# Designing a minibinder against Brugia malayi cystatin cpi-1

The chemical problem at this site on cystatin cpi-1 from Brugia malayi was its mixed surface, with nonpolar side chains, open backbone groups and charged residues spread over loops, strands and a helix. Covering such a surface displaces water, which helps at the nonpolar parts but costs energy wherever a polar group is left without a partner.

Target sequence: REIRLSRATYNEDDEEIQEVAEKAMEQVNDQTRYRNLYKLVRVISAQTQVVAGIKYYLTILAAPTTCRKGAVGMNPMKCTIDSSKPTKQFKIEVWSAPWQNTFKVTLT

Starting binder, a helical design of 70 residues: SEEEEILKELREFLKEVKEGKINNFEDVERFLERLQERIARDPELQRRLHRSMVRFVREVDRVFARRRRR

Modelled complex:
């Protein structure tokens, strides 16, 4: 049996949302087939849902960087945005339940 | 109001978690299930309480995570 409340709009500028979106970028990059790393630009909208943990529904804007995927230990936050390429929107679901060691990103 | 009563219950439960009186997931889950059942038929109350419940879950997570690293 799962604990589920209704989804609710949340302030996309809240520090919590910013931290979740930044952490999610690692899995966004892992789950996409672009050759360069993408870096978070901003969160466009956010909703949350109390489940067994917290589920976040985010629309984010991310930009390609000059860093290529496969670089060991490369942090996208330290990569320079490649302004010659377009930004992209991603819709993601993030399930966070640290007591179960869960932080799972799903692209939708 | 029922919203104010529930906010008080959330604060008191969190205090007990921080004090170590509540130290397992099952008690937290039962508390949240009972709360959800109380508000299940009232969508307006659910919307008003949503942010508070999200913060509550995160605070409990933070307390339990600190205890696990030891």
């Amino acid at each position: 049996r799962e604990i589920r409340l209704s989804r609710a709009t949340y302030n996309e500028d809240d520090e919590e949302i910013q931290e979740v979106a930044e952490k999610a970028m690692e899995q966004v990059n892992d789950q996409t087939r672009y050759r360069n790393l993408y870096k978070l630009v901003r969160v466009i909208s956010a909703q949350t849902q109390v489940v067994a943990g917290i589920k976040y529904y985010l629309t984010i804007l991310a930009a390609p960087t000059t860093c290529r995927k496969g670089a060991v230990g490369m942090n996208p936050m330290k990569c320079t945005i490649d302004s010659s390429k377009p930004t992209k929107q991603f819709k993601i679901e993030v399930w966070s339940a640290p007591w179960q060691n869960t932080f799972k990103v799903t692209l939708t | 109001s029922e919203e104010e009563e529930i906010l008080k219950e959330l604060r008191e439960f969190l205090k007990e978690v921080k004090e170590g009186k509540i130290n397992n997931f099952e008690d937290v889950e039962r508390f949240l299930e009972r709360l959800q059942e109380r508000i299940a038929r009232d969508p307006e109350l659910q919307r008003r309480l949503h942010r508070s419940m999200v913060r509550f879950v995160r605070e409990v997570d933070r307390v339990f995570a600190r205890r696990r690293r030891r």

All structures and changes in binding were predictions, not measurements. In each trial, a script made substitutions in the best design so far, called the parent.

1. The first trial put histidine in place of Glu33 and asparagine in place of Gln36, both in the binder's second helix. The starting design had no reliable placement on the target, so neither old residue had known partners. Predicted affinity stayed equally poor, and the parent was kept. The variant could not be placed reliably either, leaving no contacts to interpret.

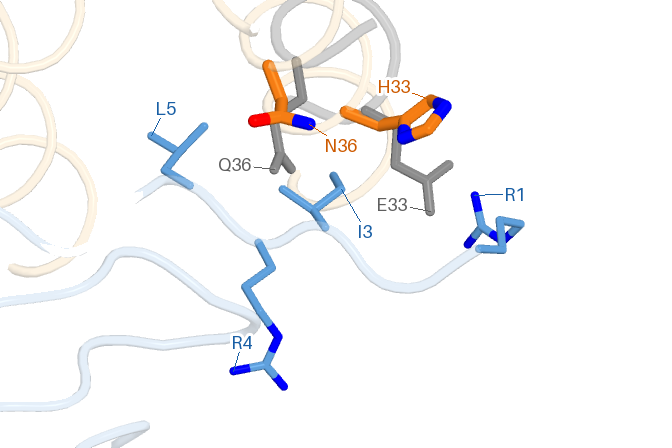
Asparagine in place of Gln36 and histidine in place of Glu33, with old side chains gray, new ones orange, and target Arg1, Ile3, Arg4 and Leu5 blue. Here and below, any dashes link polar atoms that lie close in one sampled model; a bond that most other predictions lack is treated as absent in the text.

2. Aspartate went in place of Phe25 in the second helix, while the third took glutamate in place of Pro43, lysine in place of Arg51 and glycine in place of Asp61. Again, the old residues had no assignable contacts. Predicted affinity increased, and this design became the parent. The binder now had a defined position, with Asp25 against target Trp99. Its Lys51 grazed target Tyr10, Gly61 grazed target Pro98 and Trp99, and Glu43 had no lasting partner. Removing a proline may have steadied the helix, and removing the charge at 61 may have suited the nonpolar loop nearby, but no substitution could be credited alone.

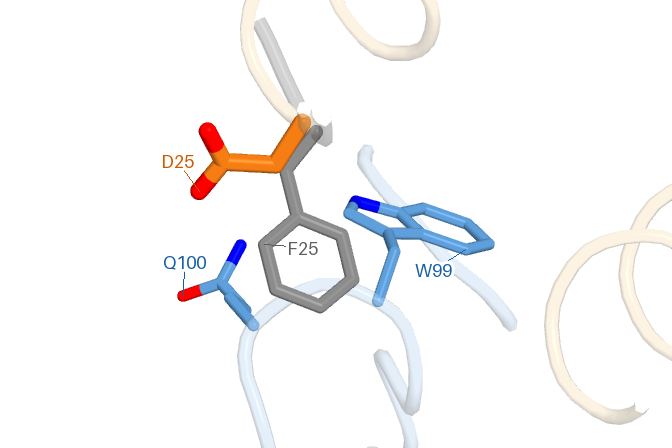
Aspartate in place of Phe25 beside target Trp99 and Gln100, with the old binder laid onto the new pose.

3. Tyrosine was tried in place of Gln36, which lay against target Leu5 and hydrogen-bonded to the backbone of target Val50 and Val51. Predicted affinity was about the same, so the parent stayed. The tyrosine touched target Ile3, Leu5, Val50 and Val51 and kept the bond to Val51. Binder Glu33 gained a salt bridge to target Arg1, but binder Gln46 lost its hydrogen bonding to target Ser6, so gains and losses may have cancelled.

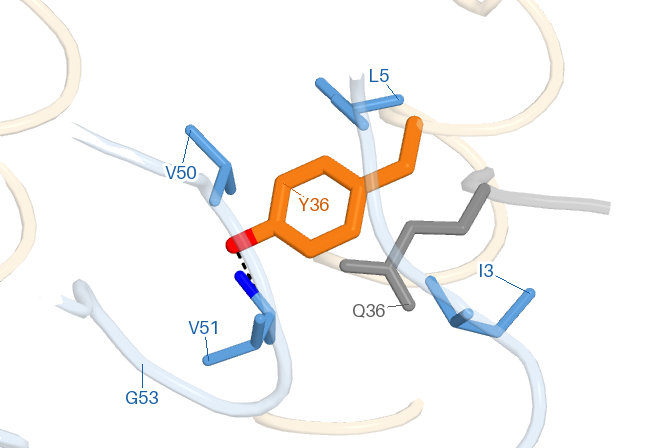
Tyrosine in place of Gln36, with target Ile3, Leu5, Val50, Val51 and Gly53.

4. This trial combined tryptophan in place of Gln36, threonine in place of Gln46, histidine in place of Arg58 and leucine in place of Gly61. Both glutamines had touched target Leu5 and bonded to the target's backbone. Arg58 had rested on target Ile54 and formed salt bridges with target Glu16 and Glu19, while Gly61 had skimmed target Pro98 and Trp99. Predicted affinity decreased, and the variant was dropped. It had no dependable binding position. Losing the backbone bonds or the charge pairing was a plausible cause, though the effects could not be separated.

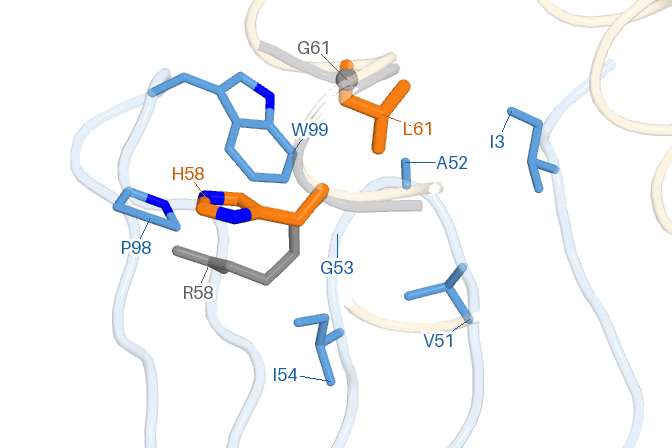
Histidine in place of Arg58 and leucine in place of Gly61, with target residues including Ile54, Pro98 and Trp99, and the old binder laid onto the new pose.

5. The third helix received methionine in place of Gln46, valine in place of Met53, methionine in place of Val54 and leucine in place of Phe64. On the target, Gln46 had contacted Leu5 and Ser6, Met53 had covered Leu5 and Val50, Val54 had met Ile54, and Phe64 had met Trp99. The result was a decrease in predicted affinity, and the parent stood. No trustworthy pose emerged. Every new side chain was hydrophobic, which suggested that greasiness alone could not replace the original shapes and hydrogen bonds.

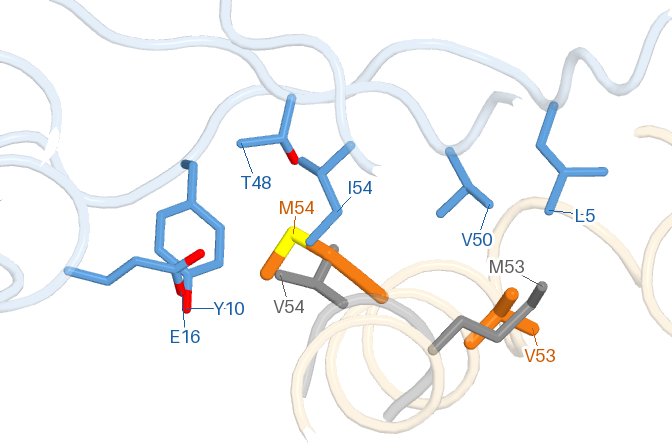
Methionine in place of Val54 and valine in place of Met53, with target Leu5, Tyr10, Glu16, Thr48, Val50 and Ile54.

6. Next came asparagine in place of Asp25, arginine in place of Glu37, asparagine in place of His50 and arginine in place of Met53. Asp25 had touched target Trp99, and Glu37 target Ile3. His50 had met target Ala8 and bonded to target Thr48, while Met53 lay on target Leu5 and Val50. Predicted affinity decreased, so none was carried forward. The binder's placement became uncertain. A charge on the nonpolar patch under position 53 may have been costly, but there were no reliable contacts to check this against.

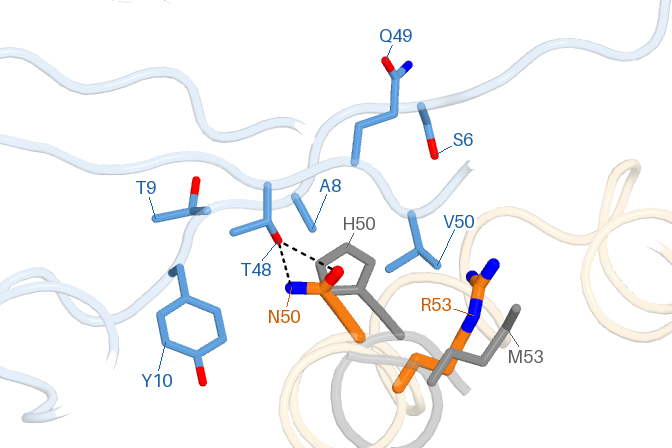
Asparagine in place of His50 and arginine in place of Met53, with target residues including Ala8, Thr48 and Val50.

7. Arginine went in place of Lys15, a first-helix residue with no persistent target contact. Predicted affinity hardly moved, and the parent was retained. The arginine also stayed clear of the target. Some hydrogen bonds shifted elsewhere, but a swap that preserved charge away from the interface probably had little to act on.

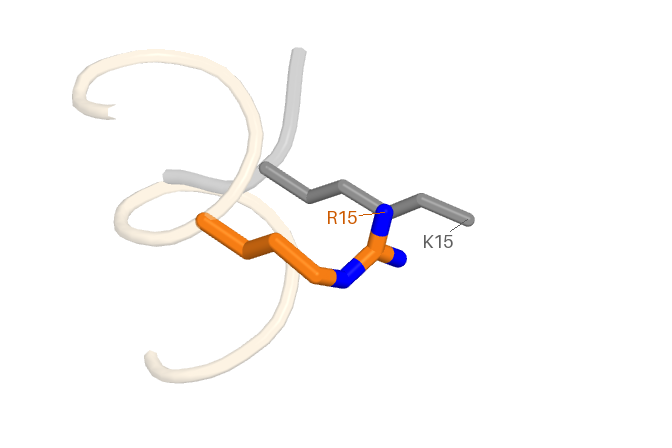
Arginine in place of Lys15, with no target residue close enough to draw.

8. Isoleucine was tried in place of Val28, which sat in the second helix against target Trp99. With predicted affinity essentially unchanged, the parent stayed. The isoleucine met the same ring. Binder Glu29 gained a hydrogen bond to that tryptophan, while binder Ile39 and Gln46 slipped off target Leu5. The extra carbon seemed to fit without adding a net benefit.

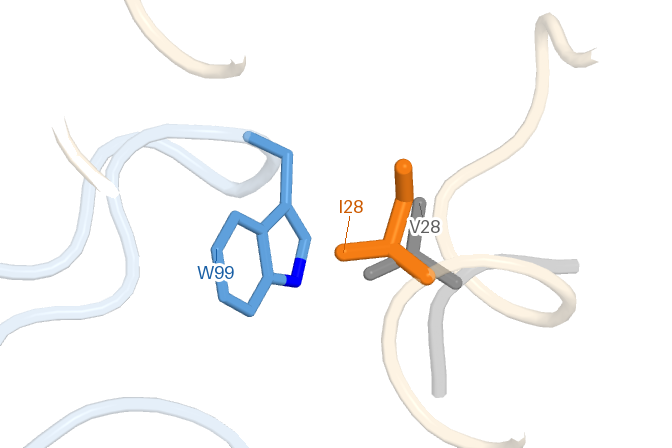
Isoleucine in place of Val28, beside target Trp99.

9. This trial put glutamate in place of Arg34 in the second helix and glutamine in place of Arg47 in the third. Neither arginine had consistently reached the target. Predicted affinity remained level, and the parent was kept. The new residues made no stable contacts either, and binder Arg58 traded target Glu19 for Asp14 as a salt-bridge partner. Positive charge at 34 and 47 appeared dispensable.

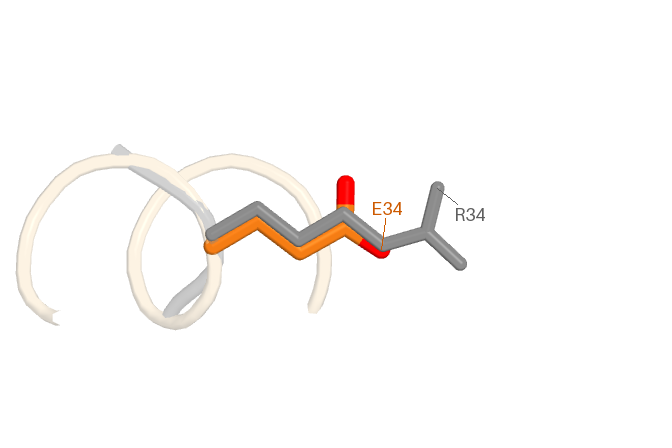
Glutamate in place of Arg34, with no target residue near enough to show.

10. Phenylalanine went in place of Gly61, which had only brushed target Pro98 and Trp99. There was no appreciable change in predicted affinity, so glycine stayed. The ring lay against target Gly53, Ser96, Pro98 and Trp99, but binder Val28 and Leu32 lost their hold on that tryptophan. The position evidently had room for bulk, although filling it seemed to exchange one set of contacts for another.

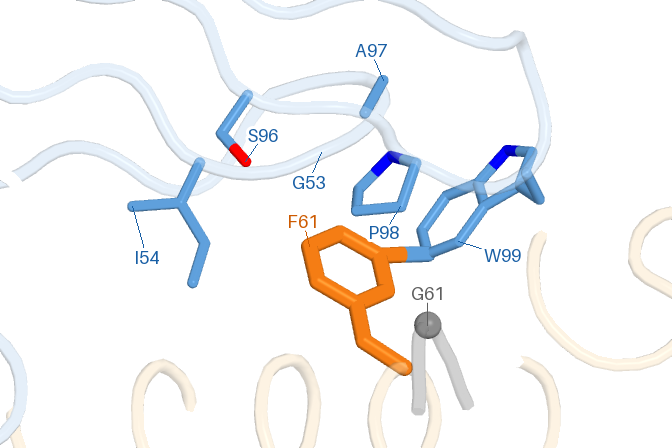
Phenylalanine in place of Gly61, with target residues including Gly53, Ser96, Pro98 and Trp99.

11. Asparagine was put in place of both Gln36 and His50. Gln36 had touched target Leu5 and bonded to the backbone of target Val50 and Val51, while His50 had contacted target Ala8 and Thr48. Predicted affinity increased greatly, making this the parent. Asn36 lay against target Ile3 and Leu5 and still bonded to the Val51 backbone, and Asn50 kept the hydrogen bond to target Thr48. Binder Glu29, Lys51 and Val54 gained packing against target Trp99, Tyr10 and Thr48, respectively. Smaller polar side chains may have let the helices settle more snugly. Neither substitution was tested alone, and each had appeared in an unsuccessful combination (trials 1 and 6), so context probably mattered.

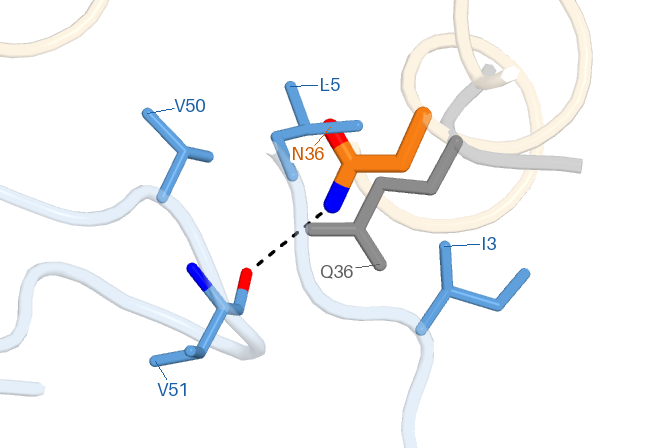
Asparagine in place of Gln36, with target Ile3, Leu5, Val50 and Val51.

12. Arginine was tried by itself in place of Glu37, a second-helix residue resting on target Ile3. Predicted affinity increased, and the variant became the parent. The arginine rested on the same isoleucine, while binder Val54 gained contact with target Glu16 and binder Asn50 left target Ala8. These small shifts did not explain the gain. The same substitution had been part of trial 6, a reminder that a losing group can contain a change that helps in another setting.

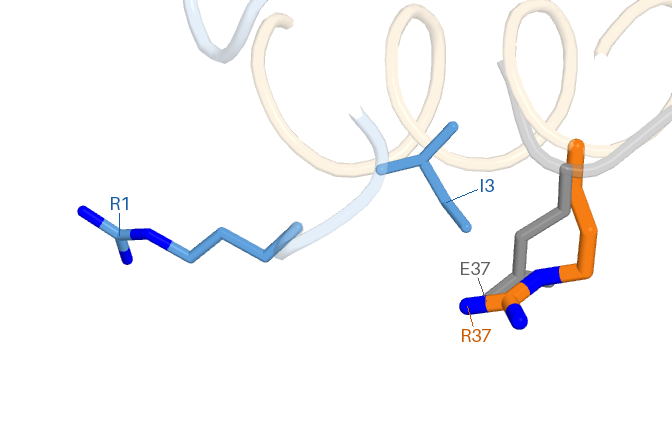
Arginine in place of Glu37, with target Arg1 and Ile3.

13. The third helix took alanine in place of Arg55 and histidine in place of Arg62. These arginines had formed salt bridges with target Glu16 and Glu19, respectively. Predicted affinity decreased sharply, and both arginines were kept. Ala55 scarcely reached target Glu16, His62 had no regular partner, and binder Val54 also lost contact with that glutamate. The likely cause was lost charge pairing with the target's acidic helix, since alanine is neutral and histidine usually is. Compared with trial 9, this suggested that the location of a charge mattered more than the binder's total.

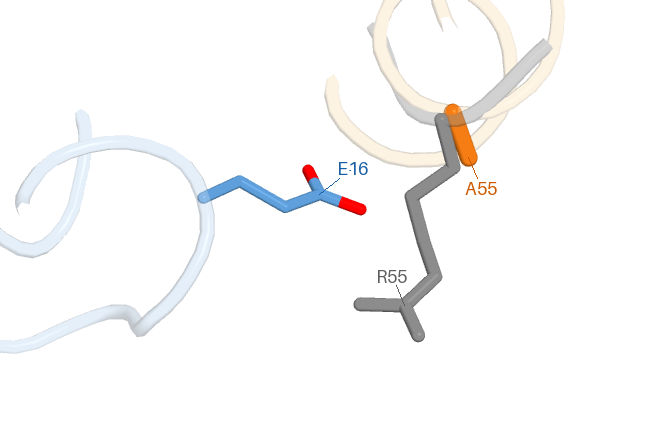
Alanine in place of Arg55, beside target Glu16.

14. This trial combined asparagine in place of Asp25, histidine in place of Glu33, leucine in place of Phe64 and glutamine in place of Arg67. Asp25 and Phe64 had lain against target Trp99, Glu33 had grazed target Arg1, and Arg67 had no lasting contact. Predicted affinity held about steady, leaving the parent in place. Asn25 bonded to the backbone of target Trp99 and His33 to that of target Arg1, while Gln67 stayed free. Leu64 only brushed the tryptophan, and binder Val60 lost it. New hydrogen bonds may have offset the thinner packing.

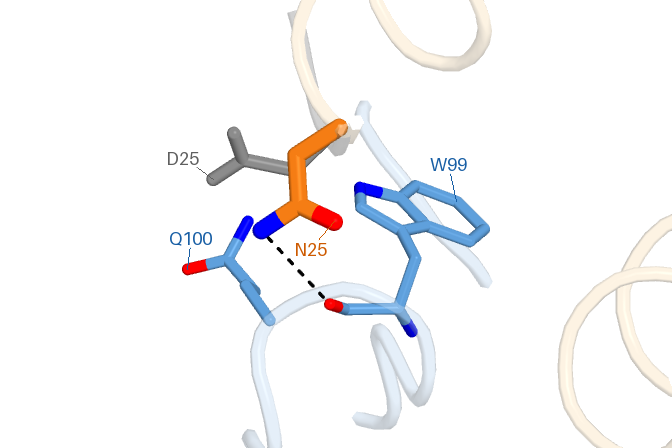
Asparagine in place of Asp25, with target Trp99 and Gln100.

15. Histidine in place of Glu33 and leucine in place of Phe64 were now joined by methionine in place of Arg38 and arginine in place of Met53. Glu33 had skimmed target Arg1, Phe64 had met target Trp99, Met53 had covered target Val50, and Arg38 had no stable partner. A large decrease in predicted affinity followed, and the parent remained. His33 touched target Ile3, Leu64 touched target Trp99, and Met38 stayed off the interface. Arg53 lay on target Val50 and bonded to its backbone, but binder Asn36 lost its bond to target Val51 and binder Ile39 left target Leu5. Because the changes at 33 and 64 had been tolerated in trial 14, the main suspect was the charge at 53, as in trial 6, though it was never isolated.

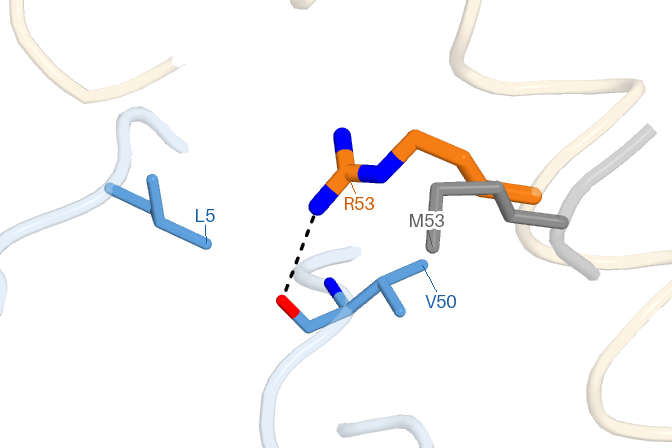
Arginine in place of Met53, with target Leu5 and Val50.

The best design overall came from trial 12. It carried Asp25, Asn36, Arg37, Glu43, Asn50, Lys51 and Gly61, with a confidently modelled interface and a large increase in predicted affinity over the start.

Final sequence: SEEEEILKELREFLKEVKEGKINNDEDVERFLERLNRRIARDEELQRRLNKSMVRFVREVGRVFARRRRR

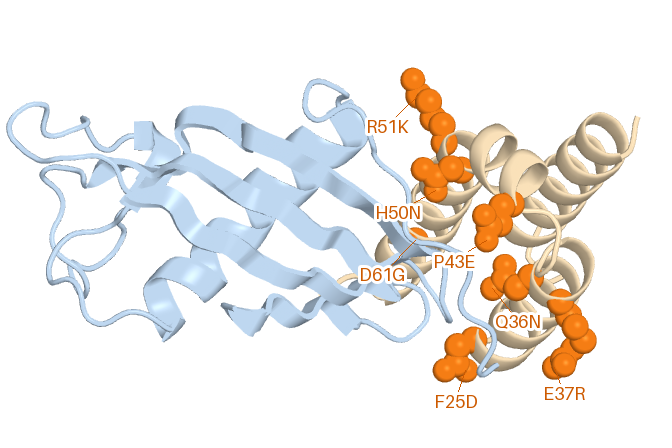
The whole final complex, with the target pale blue, the binder pale orange, and side chains that differ from the start as orange spheres.

The predictions favored a binder that met this target with its second and third helices. Target Trp99 was surrounded by the binder's nonpolar Val28, Leu32, Val57, Val60 and Phe64, along with Asp25 and Glu29. Hydrophobic side chains at binder positions 39, 53 and 54 covered target Leu5, Val50 and Ile54, and arginine was preferred to glutamate at 37, beside target Ile3. Amides supplied hydrogen bonds, with the compact asparagine pair at 36 and 50 reaching target Val51 and Thr48, and glutamine at 46 reaching target Ser6. Basic side chains at 51, 55, 58 and 62 paired with the target's acidic Asp14, Glu16 and Glu19.

The predictions argued against removing the arginines at 55 and 62 together and, less directly, against putting a charge at 53 or reshaping several of the third helix's contact residues at once. Extra bulk at 28, 36 or 61 brought no predicted gain, nor did the trials that changed only residues away from the interface.